# A nanobody at the helix and sheet of a DUF4286 protein

The starting design is a 118-residue nanobody that lies across a helix and the neighbouring strands of a DUF4286 domain-containing protein from Flavobacteriales.

Target: MILYNTTFVVEEKIHDEWFEWLKEEHINDYLKSNCFIGARLGKITSHIEPGAVSYSLQFFSNNELTLDQFKNNFLAEIQQKSLQKYGTQVLAFTSEMDHIGDFS

Starting design: ELQLVESGGGLVQAGGSLTVSCAASGRTISNDVVGWSRQAPGKERELVAVINEEGITAYADTVKGRFTISRDNAKNTLYLQMNSLKPEDTAMYYCAAGSAFRPPFKYWGQGTQVTVSG

Co-folded model of the target and the binder:
């Protein structure tokens, strides 16, 4: 399983509007690709920039092939929609992780 | 260690054009989100342009239509073409780079001054 993480850095002034859009539209744009089996959203509360709010949104893909299909066929449109709507007020930084395990 | 060095700043008349550049060294920036910020005296720093690893760009409303960000990965260099310059564009211009593990931008240059007169 591959974790496709996006870290968002969002200007405080547009945060509430962006957060509703994230939940109502942006997350669903990823899920509608059928390349992910789920997502996890967390608020980043350490090392924050003044005037900004940060989040980690992790999507779970079954394997590299499925993630590559997402990146090749869906990602550009999803990123362009976000950039058209919010411009430089929302920054997005991506990383990929192999899921090793859950422990308790 | 990634280092960023801006150049190309100077004095230009209102309505003029100027290109600033940012040379990266220590590693490639081709997989980074990179951008230009500016700070005028007595004002907060403003992110004016960004380009992501896919080459998709975004601009602040204050510069949209006048500024163009570009990246030459072969030269490991970031550019900002500034057209139709106004006195309010006068600022120190900083190049920045970052990744998902160190947001916002971790790496910054020391800046290049752009002064628009008239």

Numbering runs sequentially along each chain, not by an antibody scheme, and residues belong to the binder unless marked as the target's. CDR2 meets the helix, where I56 rests on target Q79, Q80 and L83. V33 of CDR1 and several CDR3 residues gather around target F93 on the sheet, while framework L47 holds target T88 and L91. All structures and effects here are computed rather than measured, and real binding may differ.

## 1. S99T/A100S

The S99T/A100S variant is predicted to bind about as strongly as the start, which remains the parent sequence. Position 99 only grazes target F93 with either side chain. A100 rests on target F93 and T94, whereas the more polar serine merely brushes F93.

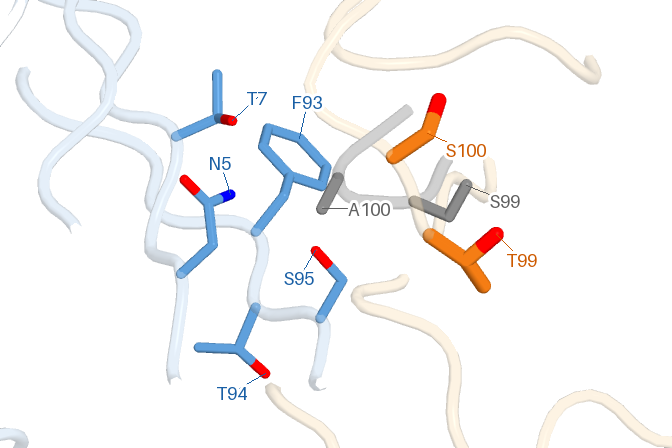
S99T/A100S near target F93 and T94, with old side chains gray, new ones orange and target residues blue. In every panel, a dashed line is a polar contact in that particular model; the text goes by what most predictions agree on, which may be fewer bonds.

## 2. P103S

Predicted affinity for the P103S variant stays about the same, and the mutation is not kept. Proline lies against target T7 and F93, and serine retains only the latter, which suggests that the T7 contact is dispensable here.

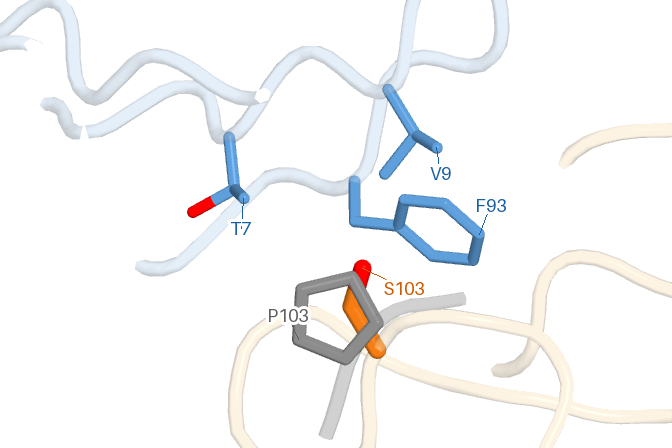
P103S beside target T7, V9 and F93.

## 3. G98M

If G98M is made, the binder is expected to bind worse. Glycine just reaches target F93, and with methionine the binder cannot be placed reliably. A long side chain may crowd this spot or distort CDR3, so glycine stays.

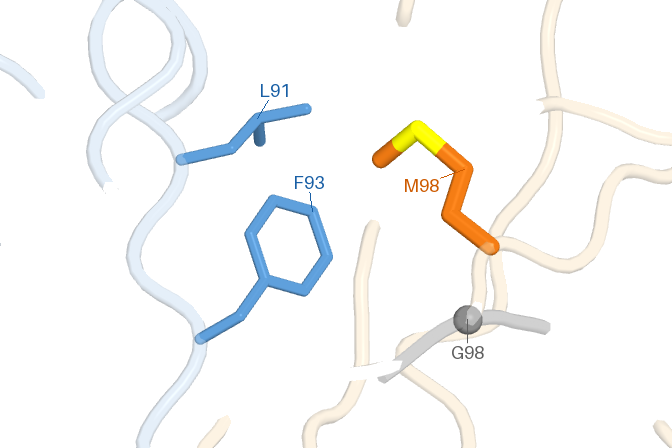
G98M near target L91 and F93.

## 4. A58H/G98N

Introduce A58H/G98N and the result is a large decline in predicted binding. A58 fits against target L83 and G87, and G98 skims target F93, but the variant has no dependable binding geometry. Both mutations enlarge a small residue, so crowding is plausible at either site.

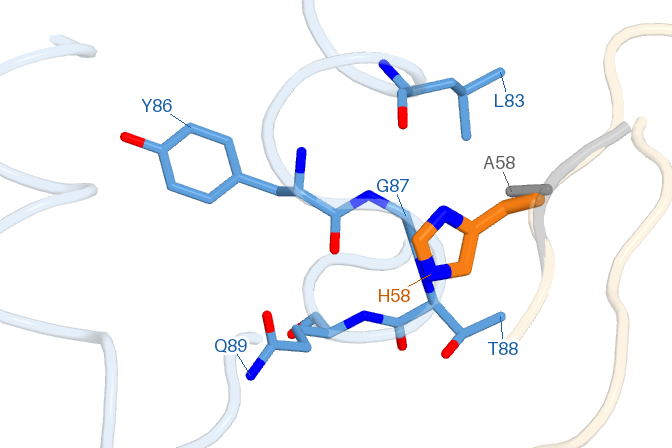
A58H, laid onto the earlier design's pose, near target L83, G87 and T88.

## 5. S99T

The S99T variant is predicted to bind more strongly and becomes the parent sequence. Threonine hardly reaches target F93, like serine, but P104 now takes over from F105 against that ring. The β-branched side chain may work indirectly by shaping CDR3. Comparison with design 1 suggests that A100S cancels the benefit there.

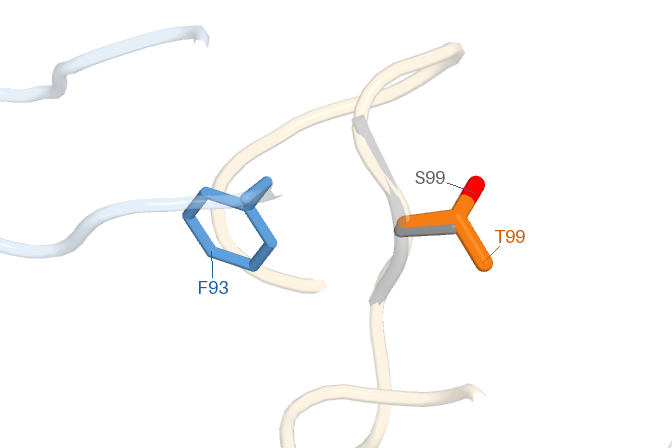
S99T with target F93.

## 6. I56L

Predicted affinity for the I56L variant goes up, and the mutation joins S99T in the parent sequence. Isoleucine at this stage touches target A76, Q79, Q80 and L83. Leucine keeps all but A76, and binder E53 gains a hydrogen bond to the backbone of target T94. Moving the branch point outward may seat the same hydrophobic bulk more comfortably on the helix.

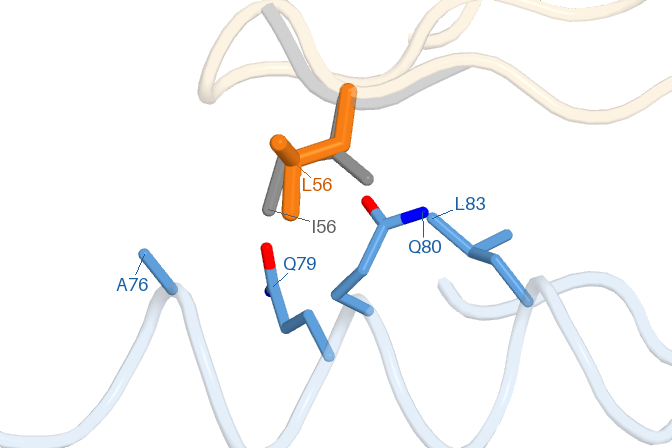
I56L against target A76, Q79, Q80 and L83.

## 7. V33Y/P103F

If V33Y/P103F is made, the binder is expected to bind far worse. Tyrosine extends the contact of position 33 from target F93 to L91 and A92. At 103, phenylalanine keeps target V9 but gives up T7 and F93. Either aromatic ring may be too bulky for the cluster around target F93.

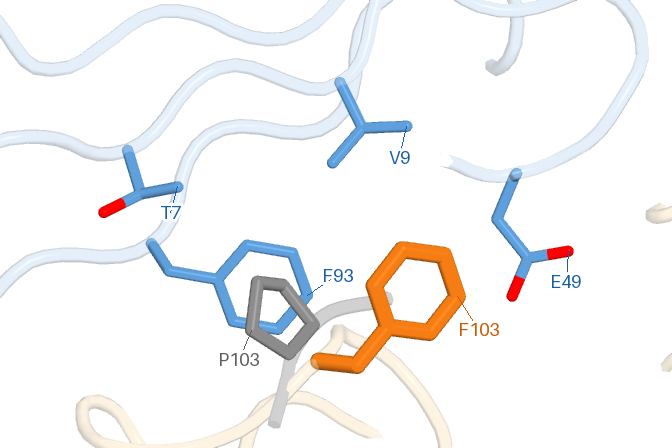
P103F among target T7, V9, E49 and F93.

## 8. T99M

Introduce T99M and predicted binding falls steeply. Neither side chain makes much contact with target F93, and A100 actually gains contacts with target T7, T94 and S95. The contacts do not explain the loss, though a role for threonine in loop shape would fit.

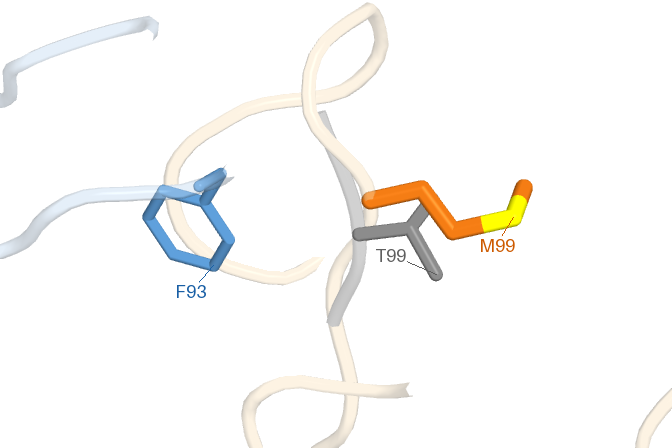
T99M near target F93.

## 9. V33I/E54N

The V33I/E54N variant is predicted to bind much less strongly. Isoleucine stays on target F93, while position 54 trades contact with target L75 for a hydrogen bond to target Q79. E53 loses its backbone bond, P103 leaves target V9, and P104 leaves target F93. Extra bulk at 33 could displace CDR3, but the mutations' effects cannot be separated.

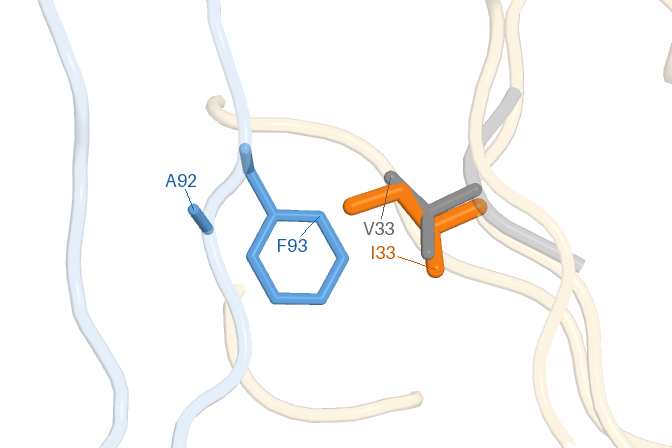
V33I beside target A92 and F93.

## 10. P104E

Predicted affinity for the P104E variant goes down sharply. Proline nestles against target V9, E49 and F93, whereas glutamate brings its negative charge close to that of target E49. Neighbouring P103 also loses target V9 and F93. Repulsion and the loss of a rigid, nonpolar ring probably both contribute.

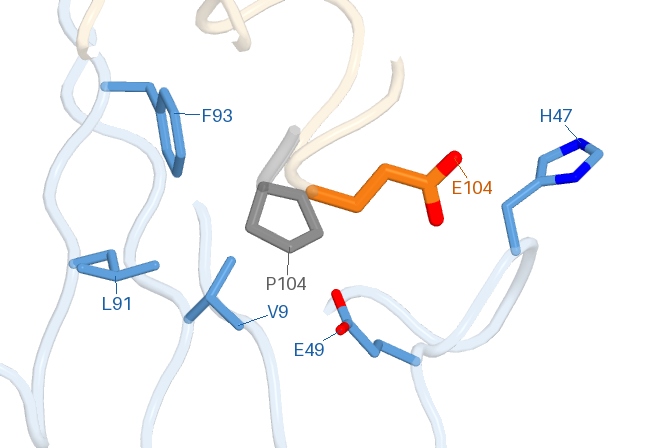
P104E with target V9, E49 and F93.

## 11. A100N

If A100N is made, modelled binding becomes far worse. Alanine in the parent sequence rests on target F93, and asparagine spreads onto T94 and S95 as well. However, E53 loses its backbone bond, P103 loses target V9, and P104 loses target F93. The larger, polar side chain seems to gain contact at its neighbours' expense.

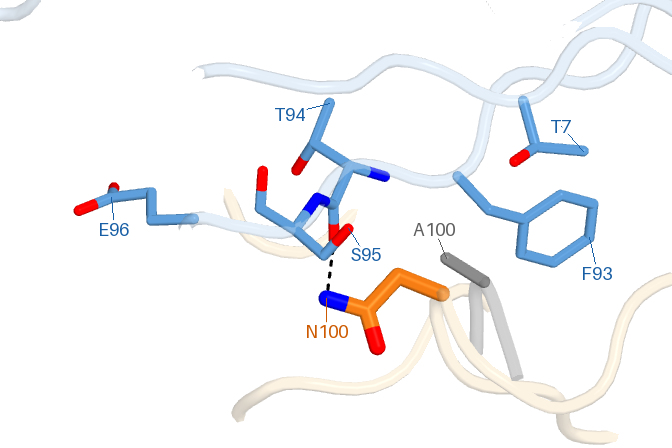
A100N along target F93, T94 and S95.

## 12. L56K/P104S

Introduce L56K/P104S and what follows is a large predicted decline, with the binder docked differently. Position 56 leaves the helix, and its lysine forms a salt bridge with target E11, bonds to the backbone of target T88 and lies against T88 and L91. S104 has no stable partner in place of the proline's contacts. The new interactions apparently cannot repay the loss of the original nonpolar fit.

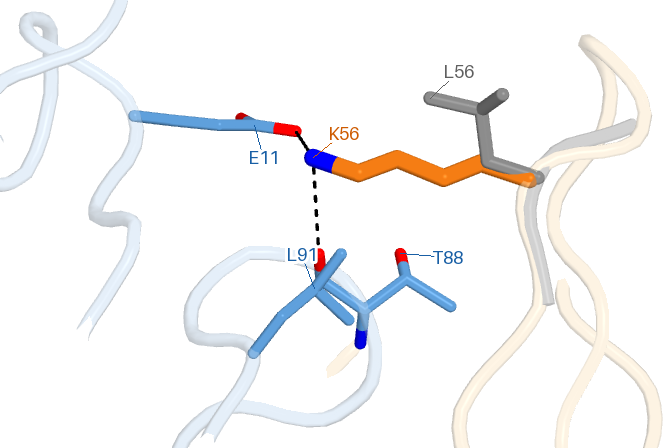
L56K near target E11, T88 and L91, with the old binder laid onto the new pose.

## 13. L56S

The L56S variant is predicted to bind far less strongly, and its placement on the target is uncertain. Serine is probably too short and polar to replace leucine across target Q79, Q80 and L83, which points to position 56 as a hydrophobic anchor.

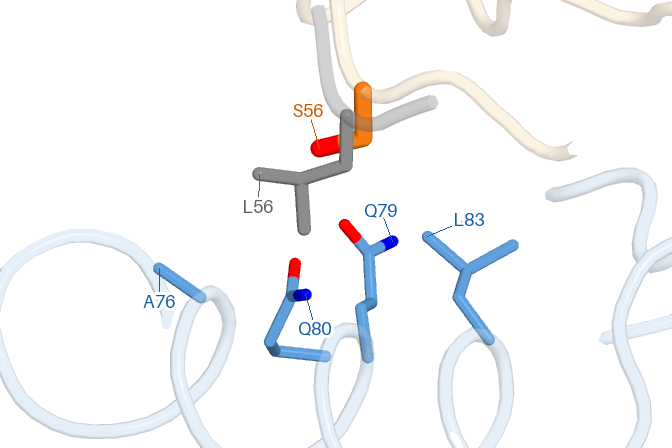
L56S by target A76, Q79, Q80 and L83.

## 14. A100S

Predicted affinity for the A100S variant goes down, as designs 1 and 5 together imply. Serine loosens alanine's hold on target F93. F101 moves onto target T7, I44 and F93, but P103 loses target V9 and F93, and E53 its backbone bond. A plain methyl group appears to suit this aromatic surface better than either polar replacement.

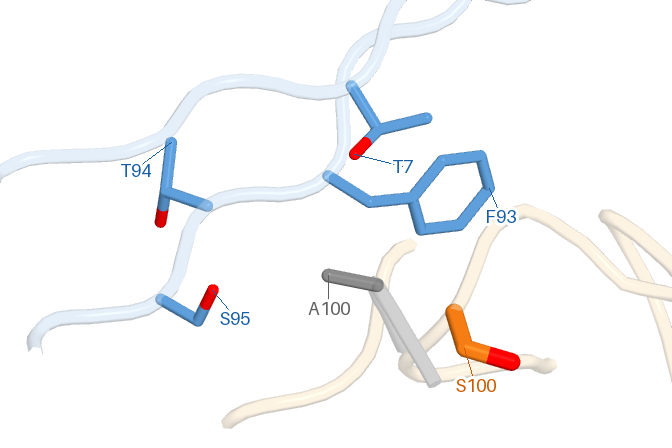
A100S near target T7, F93, T94 and S95.

## 15. T57D

If T57D is made, the binder is expected to bind about equally well, and the parent sequence keeps threonine. Both residues only skirt target L83, so the added charge probably lies outside the working interface.

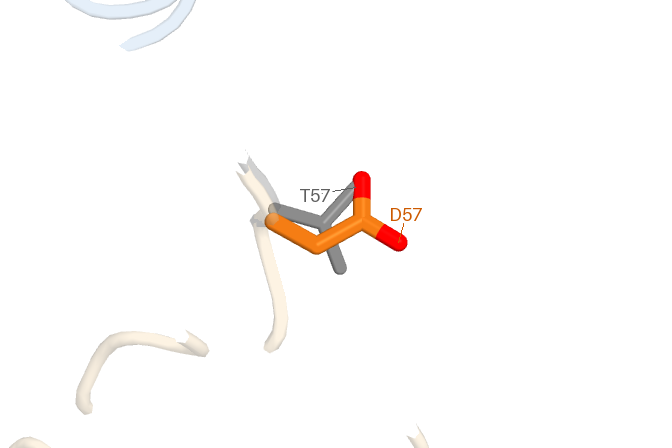
T57D, with no target residue close enough to be drawn.

## 16. V33L/E54Y

Introduce V33L/E54Y and computed binding drops greatly. Leucine adds target L91 to valine's contact with target F93, and tyrosine adds target Q79 to glutamate's contact with target L75. F105 regains target F93, while E53 loses its backbone bond. These contacts offer no clear explanation, although enlargement of V33 again accompanies a large loss.

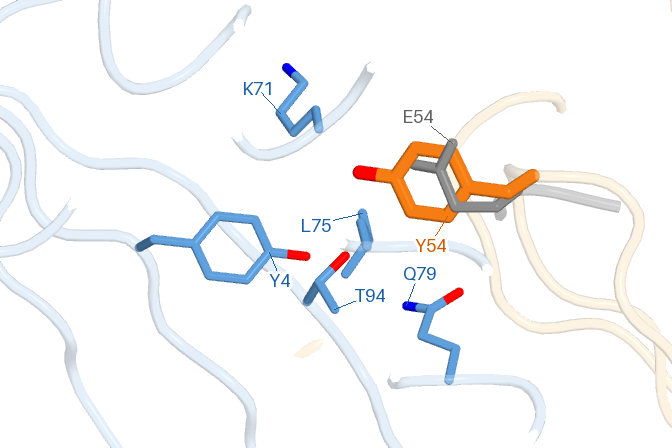
E54Y among target K71, L75 and Q79.

## 17. E53M

The E53M variant is predicted to bind less strongly. Glutamate hydrogen-bonds to both the side chain and the backbone of target T94, whereas methionine simply lies against target F93 and T94. This part of the strand seems to prefer a polar partner.

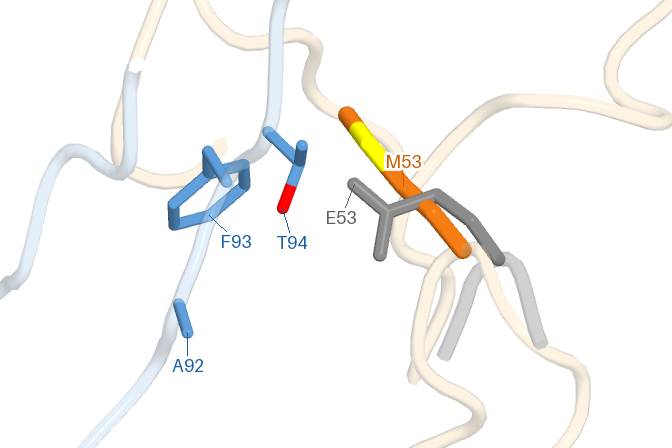
E53M beside target A92, F93 and T94.

## 18. E54L/A58G

Predicted affinity for the E54L/A58G variant goes up, and both mutations are kept. Leucine extends the contact at 54 from target L75 to A76, matching a nonpolar side chain to a nonpolar patch. Glycine touches target L83 and G87 more lightly than alanine does, and V50 settles onto target T88. Either mutation could supply the gain. It comes despite the loss of the E53 backbone bond and of the contact between P103 and target V9, so neither appears essential.

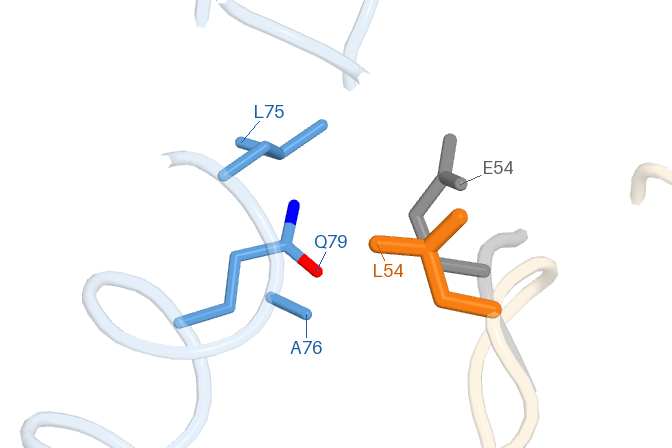
E54L against target L75, A76 and Q79.

## What the target favors

The best design carries E54L/I56L/A58G/S99T. It has a confidently modelled interface and is predicted to bind far better than the start.

Final design: ELQLVESGGGLVQAGGSLTVSCAASGRTISNDVVGWSRQAPGKERELVAVINELGLTGYADTVKGRFTISRDNAKNTLYLQMNSLKPEDTAMYYCAAGTAFRPPFKYWGQGTQVTVSG

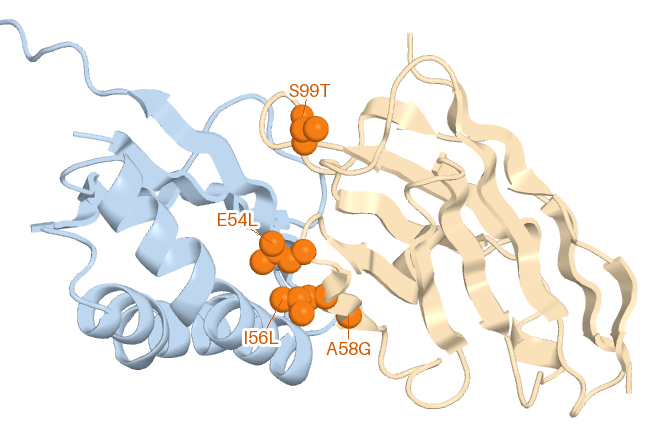
The final complex, with the target pale blue, the binder pale orange and side chains that differ from the start as orange spheres.

On the helix, the predictions favor leucine at 56, which finally rests on target A76, Q79 and Q80, and the pairing of leucine at 54 with glycine at 58. Hydrogen bonds flank this nonpolar patch: N52 to target Q79, E53 to target T94, and the L47 backbone to target T88. Of these positions, only 53 is tested, and it prefers glutamate to methionine.

Around target F93, the predictions favor compact, nonpolar residues, namely V33, A100 and P104, with G98 and T99 probably supporting the loop. The case for valine is less certain because every replacement comes with a second mutation. Serine at 103 and aspartate at 57 are tolerated.

The predictions argue against long side chains at 98 and 99, polar ones at 56 and 100, and a negative charge at 104 beside target E49. Extra bulk around target F93 often adds contacts while lowering predicted affinity, so a close fit appears to matter more than reach.